# Fitting a nanobody to a HIT family protein

How can a binder grip a surface where greasy side chains lie among charged ones and exposed backbone? That is the problem posed by this site on a HIT family protein from Bacteria candidate phyla. Nonpolar groups favor burial, but polar groups need partners to replace the water they lose.

Target sequence: MDDCIFCKIANGNILAKKIYENEYVYAFLDASPKGKGHTLVIPKAHFENIYDVNEKVLCDIYTVVKKLSIHLKKKLNCGGITIVQNNEEIGGQSVFHLHVHILPKYEVEENDYDMDELWKLLSIEEL

Starting nanobody: QVQLQESGGGTVQPGGSLKLSCSAAPEISDSLGVIGWFRQAPGQEREFVAGIYIAYNAPYYADSVKGRFTISRDNAMNAVYLQMNSVKAEDTAVYYCAARTGGFLSFRERYLAYWGQGTQVTVSS

Structure prediction before any mutation:
Amino acid sequence: MDDCIFCKIANGNILAKKIYENEYVYAFLDASPKGKGHTLVIPKAHFENIYDVNEKVLCDIYTVVKKLSIHLKKKLNCGGITIVQNNEEIGGQSVFHLHVHILPKYEVEENDYDMDELWKLLSIEEL
Amino acid sequence: QVQLQESGGGTVQPGGSLKLSCSAAPEISDSLGVIGWFRQAPGQEREFVAGIYIAYNAPYYADSVKGRFTISRDNAMNAVYLQMNSVKAEDTAVYYCAARTGGFLSFRERYLAYWGQGTQVTVSS
């Protein structure tokens, strides 16, 4: 909690480009995206990674991941979506708060986009 | 090669102010994930003071300095500043700038890849 940036984002202490939230899950655009529409989905409660999350919360996260993937594919007209969840530093985990990456993929690299316009396009209150 | 360079250390009276600077070399400045300050007093372990999550332009402070110290960044100068106000004898330490590149966002000491040489701050009693 004290040094967890994603906890601070989920509780509103740090401003992020929120795409969607519900009672248990928060989703937002990655501030250093690997590509257009790179979205993060996190539990609001703090779990470090897949090892300490309970199954109920894990299901809540992936229900949102599923619905957001469909939403993003429609809005971005991307060719496909990669979903990644990394555990521990060697496994590629970069923030020690469980997060799932949704990575839209395009046949041609999409490098020229505005993050504020993208945020407005992708934000949604209900899935 | 020097990747982080501190400056601005010195002697200051209790209750006074001092501003520290940290310059990041161009090789790392465009890829910073976190950058901040640690300090080590004689006979003590090195401790976190303040830092910035770069992509979120979001400061984070240790409880011992909240309300007294302010961290800020100047992108044009590739510099990070620690404004130390209302200093106390307990703030006497060597202050180190430290950073990690990429998307790895933690101020736990073992994850910071770049460290400066340190600058001494002495609060005269």

Numbering runs sequentially along each chain, without an antibody scheme. All structures and effects here come from computation, not experiment. Each variant is compared with the template, the best design so far.

## 1. Position 56

Q: What follows from mutating Y to F at position 56, in CDR2?

A: The modelled interaction gets weaker. Both rings touch target I5, I9, I14 and A31. Binder A55 loses target A31, while binder R108 gains a salt bridge to target E48. The contacts reveal no clear role for the missing hydroxyl. Y56 stays.

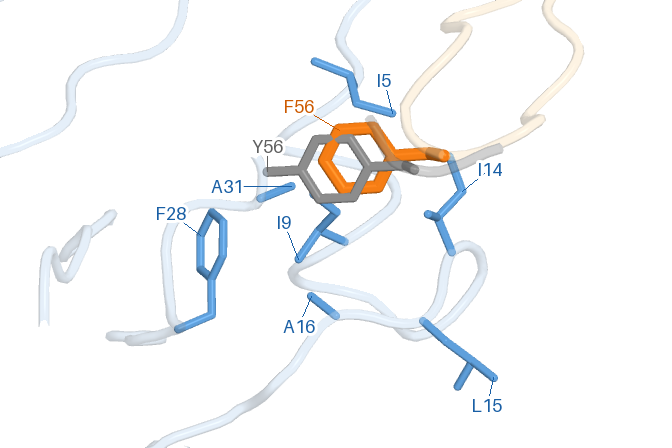
Y to F at position 56 near target I5, I9, I14 and A31, with the old side chain gray, the new orange and the target blue. Here and below, any dashes link polar atoms that lie close in one sampled model; the description keeps to bonds found in a majority of the models.

## 2. Positions 53 and 57

Q: What about Y to W at position 53 with N to G at position 57, both in CDR2?

A: The modelled interaction gets stronger, and this variant becomes the template. Binder Y53 touched target I5 and hydrogen-bonded to the target's D3 backbone. W53 gives up that bond, as does binder Y60, but spreads across target D3, I5, K8 and I14. Neither residue at 57 makes steady contact. The broader ring plausibly helps, though the mutations are not separated.

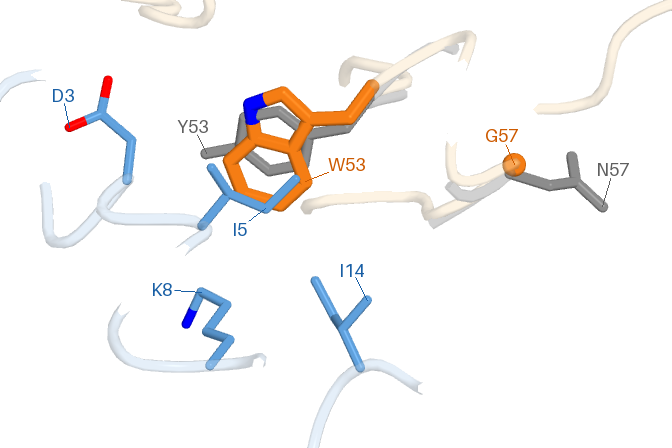
Y to W at position 53 and N to G at position 57, with target D3, I5, K8 and I14.

## 3. Position 107

Q: How does F to Y at position 107, in CDR3, fare?

A: It weakens the modelled interaction. In the template, binder F107 hydrogen-bonds through its backbone to target D3. Y107 has no steady contact, although binder S106 now reaches target F96. The side chain may influence where the backbone lies. F107 remains.

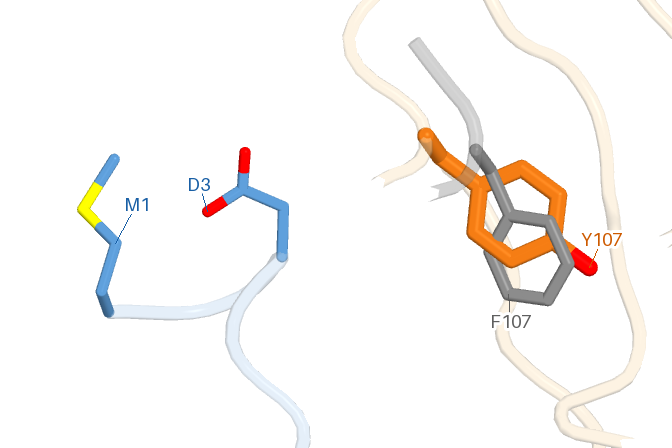
F to Y at position 107, with target M1 and D3.

## 4. Position 104

Q: What does F to I at position 104, in CDR3, do?

A: A stronger modelled interaction results, so I104 joins the template. It retains target S94 and F96 but leaves target E89. Binder G103 also loses its bond to target S94, and binder L105 its contact with target I5. Fewer contacts hardly explain a gain; perhaps a smaller nonpolar group fits better beside the acid.

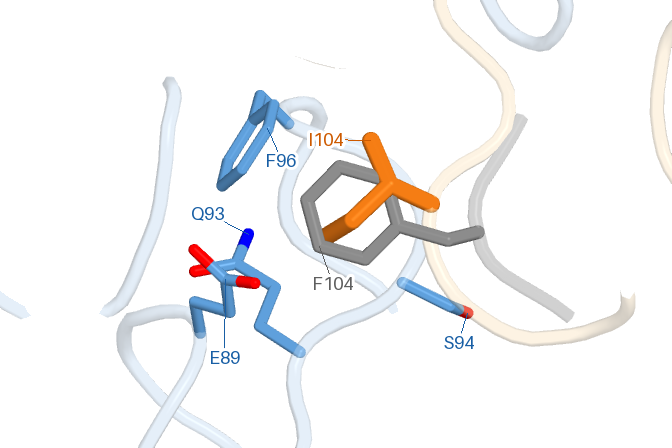
F to I at position 104, with target E89, S94 and F96.

## 5. Position 60

Q: What happens with Y to A at position 60, in CDR2?

A: The modelled interaction weakens. Binder Y60 lies against target M1, D2, D3 and K8 and hydrogen-bonds to the D2 backbone. A methyl group holds none of these, and small gains elsewhere apparently cannot compensate. Y60 stays.

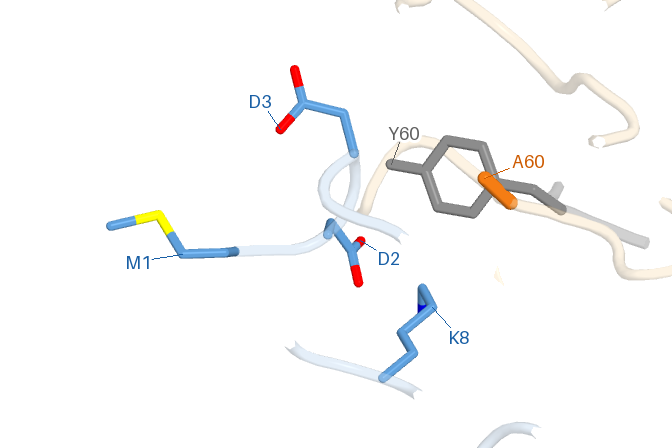
Y to A at position 60, with target M1, D2, D3 and K8.

## 6. Position 60

Q: And Y to E at position 60?

A: This too gives a weaker modelled interaction. Binder E60 forms a salt bridge with target K8 but forfeits the ring's packing and hydrogen bond. One charge pair seems a poor exchange, especially near the acidic target D2 and D3. The template is unchanged.

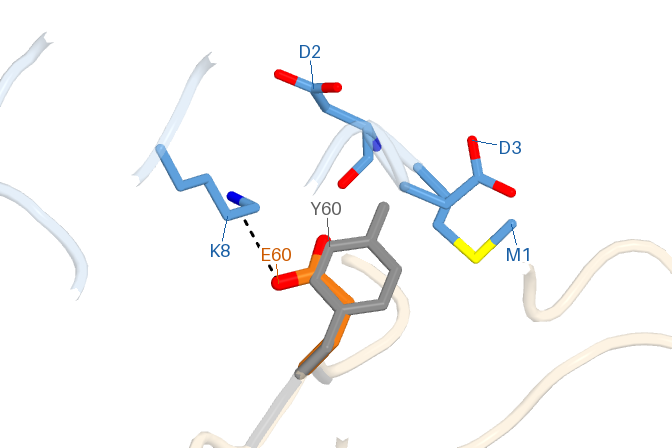
Y to E at position 60, with target D2, D3 and K8.

## 7. Position 53

Q: Where does W to F at position 53 lead?

A: To a far weaker modelled interaction. Of the patch under binder W53, F53 keeps only target I5. Binder A55 and Y56 also lose target A31 and I14, respectively. A single ring appears too small here, so W53 stays.

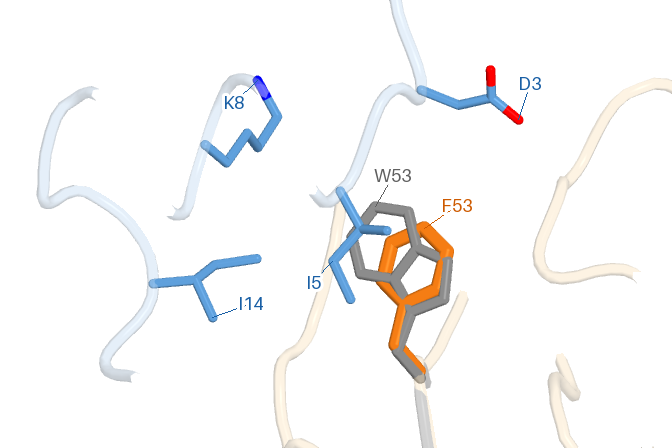
W to F at position 53, with target D3, I5, K8 and I14.

## 8. Positions 106 and 107

Q: What comes of S to P at position 106 with F to V at position 107, in CDR3?

A: The modelled interaction gets much weaker, and the pair is dropped. Both original residues hydrogen-bond to target D3. The variant cannot be placed reliably on the target, so its contacts are unknown and neither mutation can be singled out.

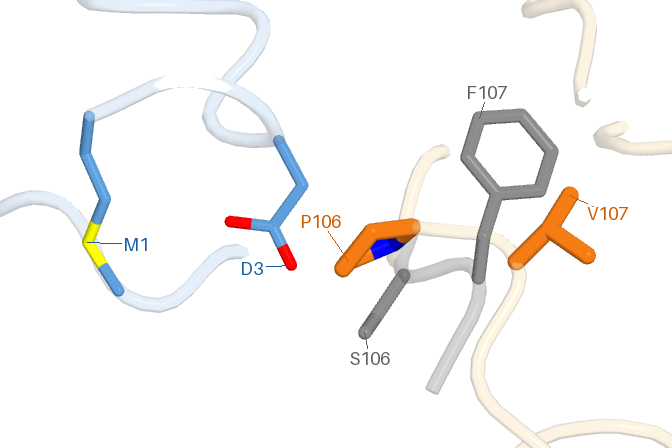
S to P at position 106 and F to V at position 107, with target M1 and D3.

## 9. Position 100

Q: How does R to M at position 100, in CDR3, compare?

A: The modelled interaction is weaker. Binder R100 forms a salt bridge with target E89, whereas M100, long but neutral, finds no lasting partner. The charge probably matters, and R100 is kept.

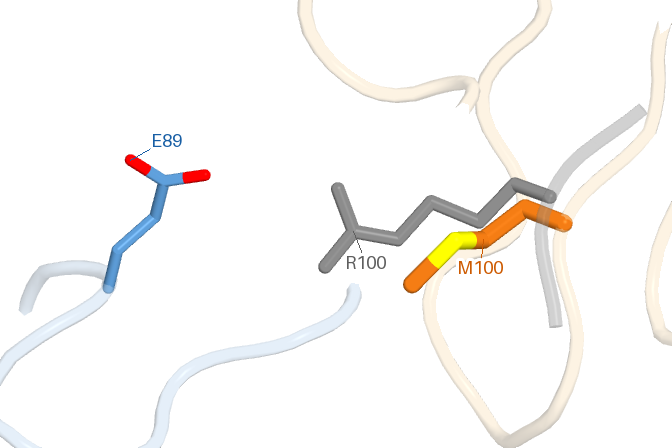
R to M at position 100, with target E89.

## 10. Positions 60 and 100

Q: What if Y to F at position 60 accompanies R to L at position 100?

A: The modelled interaction weakens sharply, leaving the template as it was. The mutations remove the hydroxyl near target D2 and the charge facing target E89. Both losses could matter, but the predicted arrangement is too uncertain to interpret.

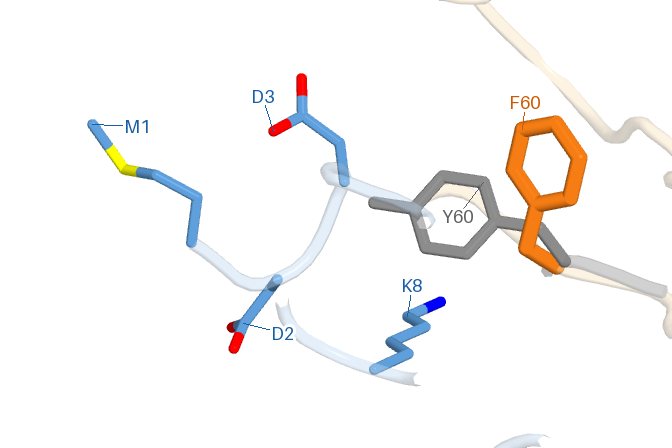
Y to F at position 60, with target M1, D2, D3 and K8.

## 11. Positions 60 and 108

Q: And Y to F at position 60 with R to K at position 108, in CDR3?

A: The result is a much weaker modelled interaction. Binder R108 only grazed target M1 and D3, while K108 makes a salt bridge to D3. However, binder F60 holds none of tyrosine's contacts, and binder I104 loses target F96. The hydroxyl may anchor ring 60, though that mutation is never tested alone. Neither is kept.

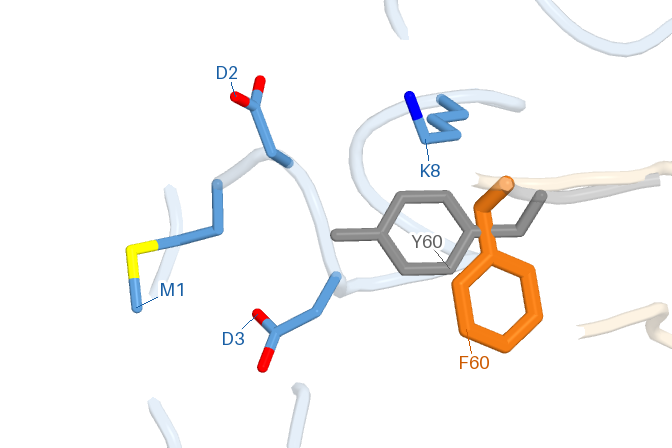
Y to F at position 60, beside target M1, D2, D3 and K8.

## 12. Position 55

Q: What is the effect of A to G at position 55, in CDR2?

A: The modelled interaction stays about the same. Binder A55 rests on target A31, which G55 merely brushes, while binder Y56 gains target F28. The methyl seems dispensable, but the template retains it.

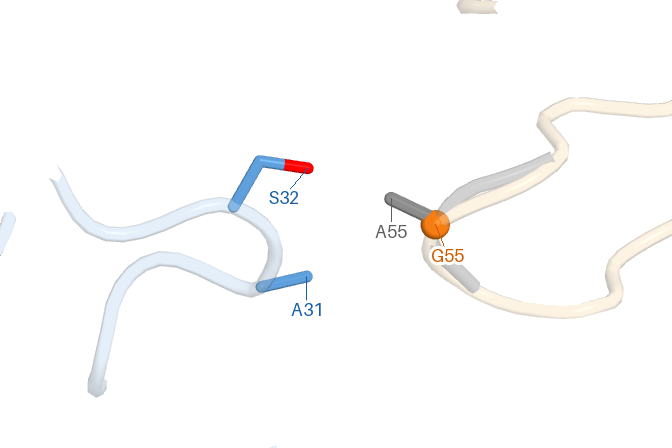
A to G at position 55, with target A31 and S32.

## 13. Position 107

Q: How about F to L at position 107?

A: The modelled interaction gets weaker. Like tyrosine, leucine loses the backbone bond to target D3 and gains no steady contact. Being nonpolar is apparently not enough, and F107 stays.

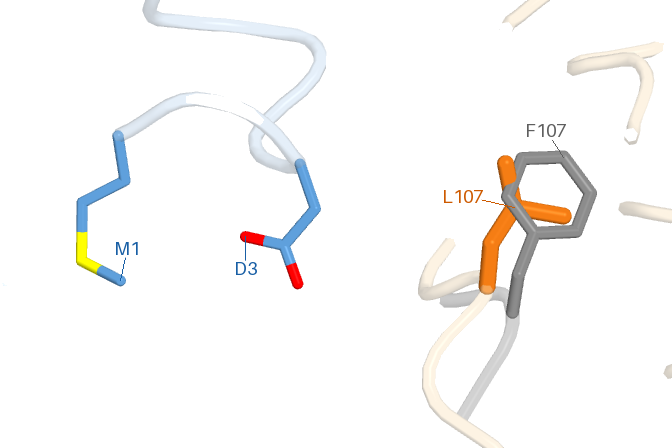
F to L at position 107, with target M1 and D3.

## 14. Position 106

Q: What does S to P at position 106 do alone?

A: It makes the modelled interaction far weaker. Binder P106 touches target D3 but cannot donate serine's hydrogen bond. Binder I104 trades packing on target S94 and F96 for I5, V95 and a backbone bond to S94, suggesting a shifted loop. S106 remains.

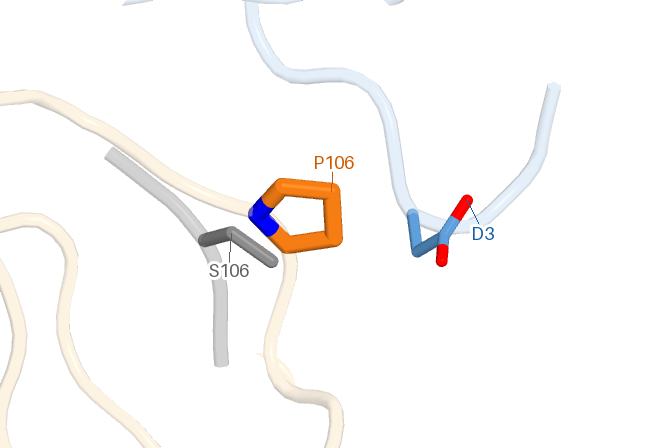
S to P at position 106, with target D3.

## 15. Positions 53 and 104

Q: What follows from W to Y at position 53 with I to Y at position 104?

A: The modelled interaction becomes much weaker. Binder Y53 regains the backbone bond to target D3 but packs only against I5. Binder Y104 reaches target E89, as phenylalanine did. Both revive the starting contacts, and either may contribute to the loss. W53 and I104 stay.

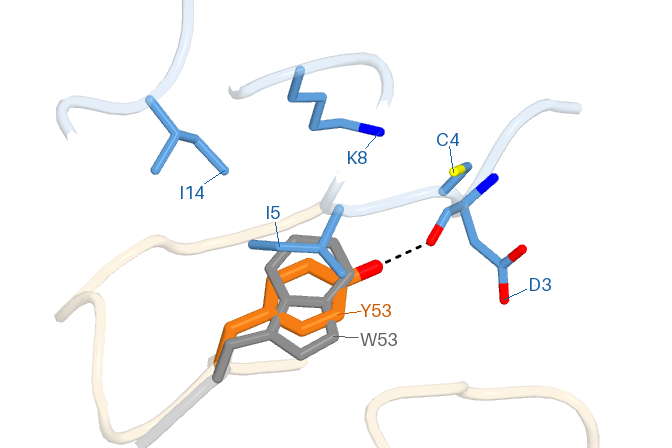
W to Y at position 53, with target D3, I5, K8 and I14.

## 16. Position 106

Q: How does S to A at position 106 turn out?

A: A far weaker modelled interaction follows. Alanine lacks only serine's hydroxyl, and it loses the bond to target D3. This suggests that proline's failure also reflects the missing donor, not just rigidity. S106 is retained.

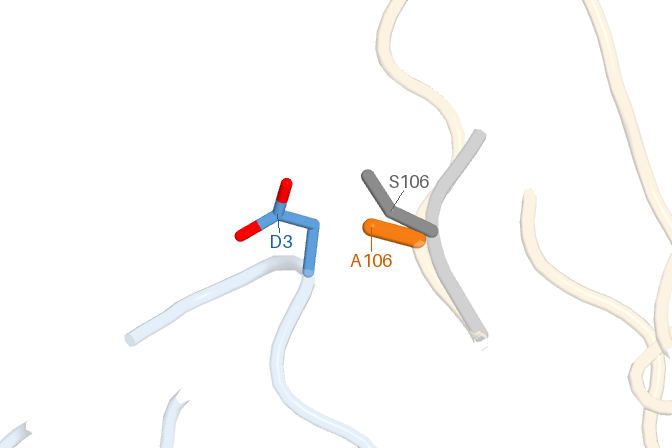
S to A at position 106, with target D3.

## 17. Position 107

Q: What about F to I at position 107?

A: The modelled interaction weakens greatly. Binder I107 packs against target D3 but loses the backbone bond, and binder A55 leaves target A31. Branching near the backbone may make it harder still to position the loop. F107 stays.

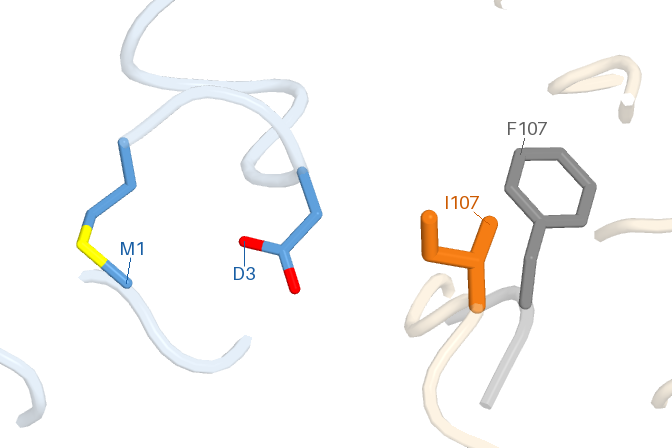
F to I at position 107, with target M1 and D3.

## What this target wants

The best design is variant 4, carrying W53, G57 and I104. Its modelled interaction is far stronger than the start's, and the interface is predicted with moderate confidence.

Final nanobody: QVQLQESGGGTVQPGGSLKLSCSAAPEISDSLGVIGWFRQAPGQEREFVAGIWIAYGAPYYADSVKGRFTISRDNAMNAVYLQMNSVKAEDTAVYYCAARTGGILSFRERYLAYWGQGTQVTVSS

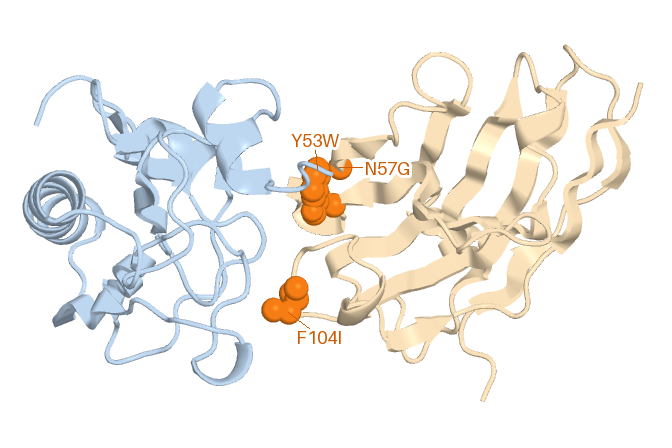
The final complex, with the target pale blue, the binder pale orange and side chains that differ from the start as orange spheres.

In CDR2, the predictions favor broad aromatic coverage: W53 over target D3, I5, K8 and I14, Y56 on the neighboring nonpolar patch, and Y60 packing and hydrogen-bonding at the target's N-terminus. Binder position 55 tolerates glycine.

In CDR3, they favor a positive R100 facing target E89, and a compact, nonpolar I104 against target S94 and F96, beside binder L105's backbone bond to S94. Target D3 is best served by the hydroxyl of binder S106 and the backbone of binder F107.

The predictions argue against shrinking ring 53, removing the hydroxyls at 56, 60 or 106, neutralizing 100, or replacing F107. A new salt bridge alone is no sign of a better design.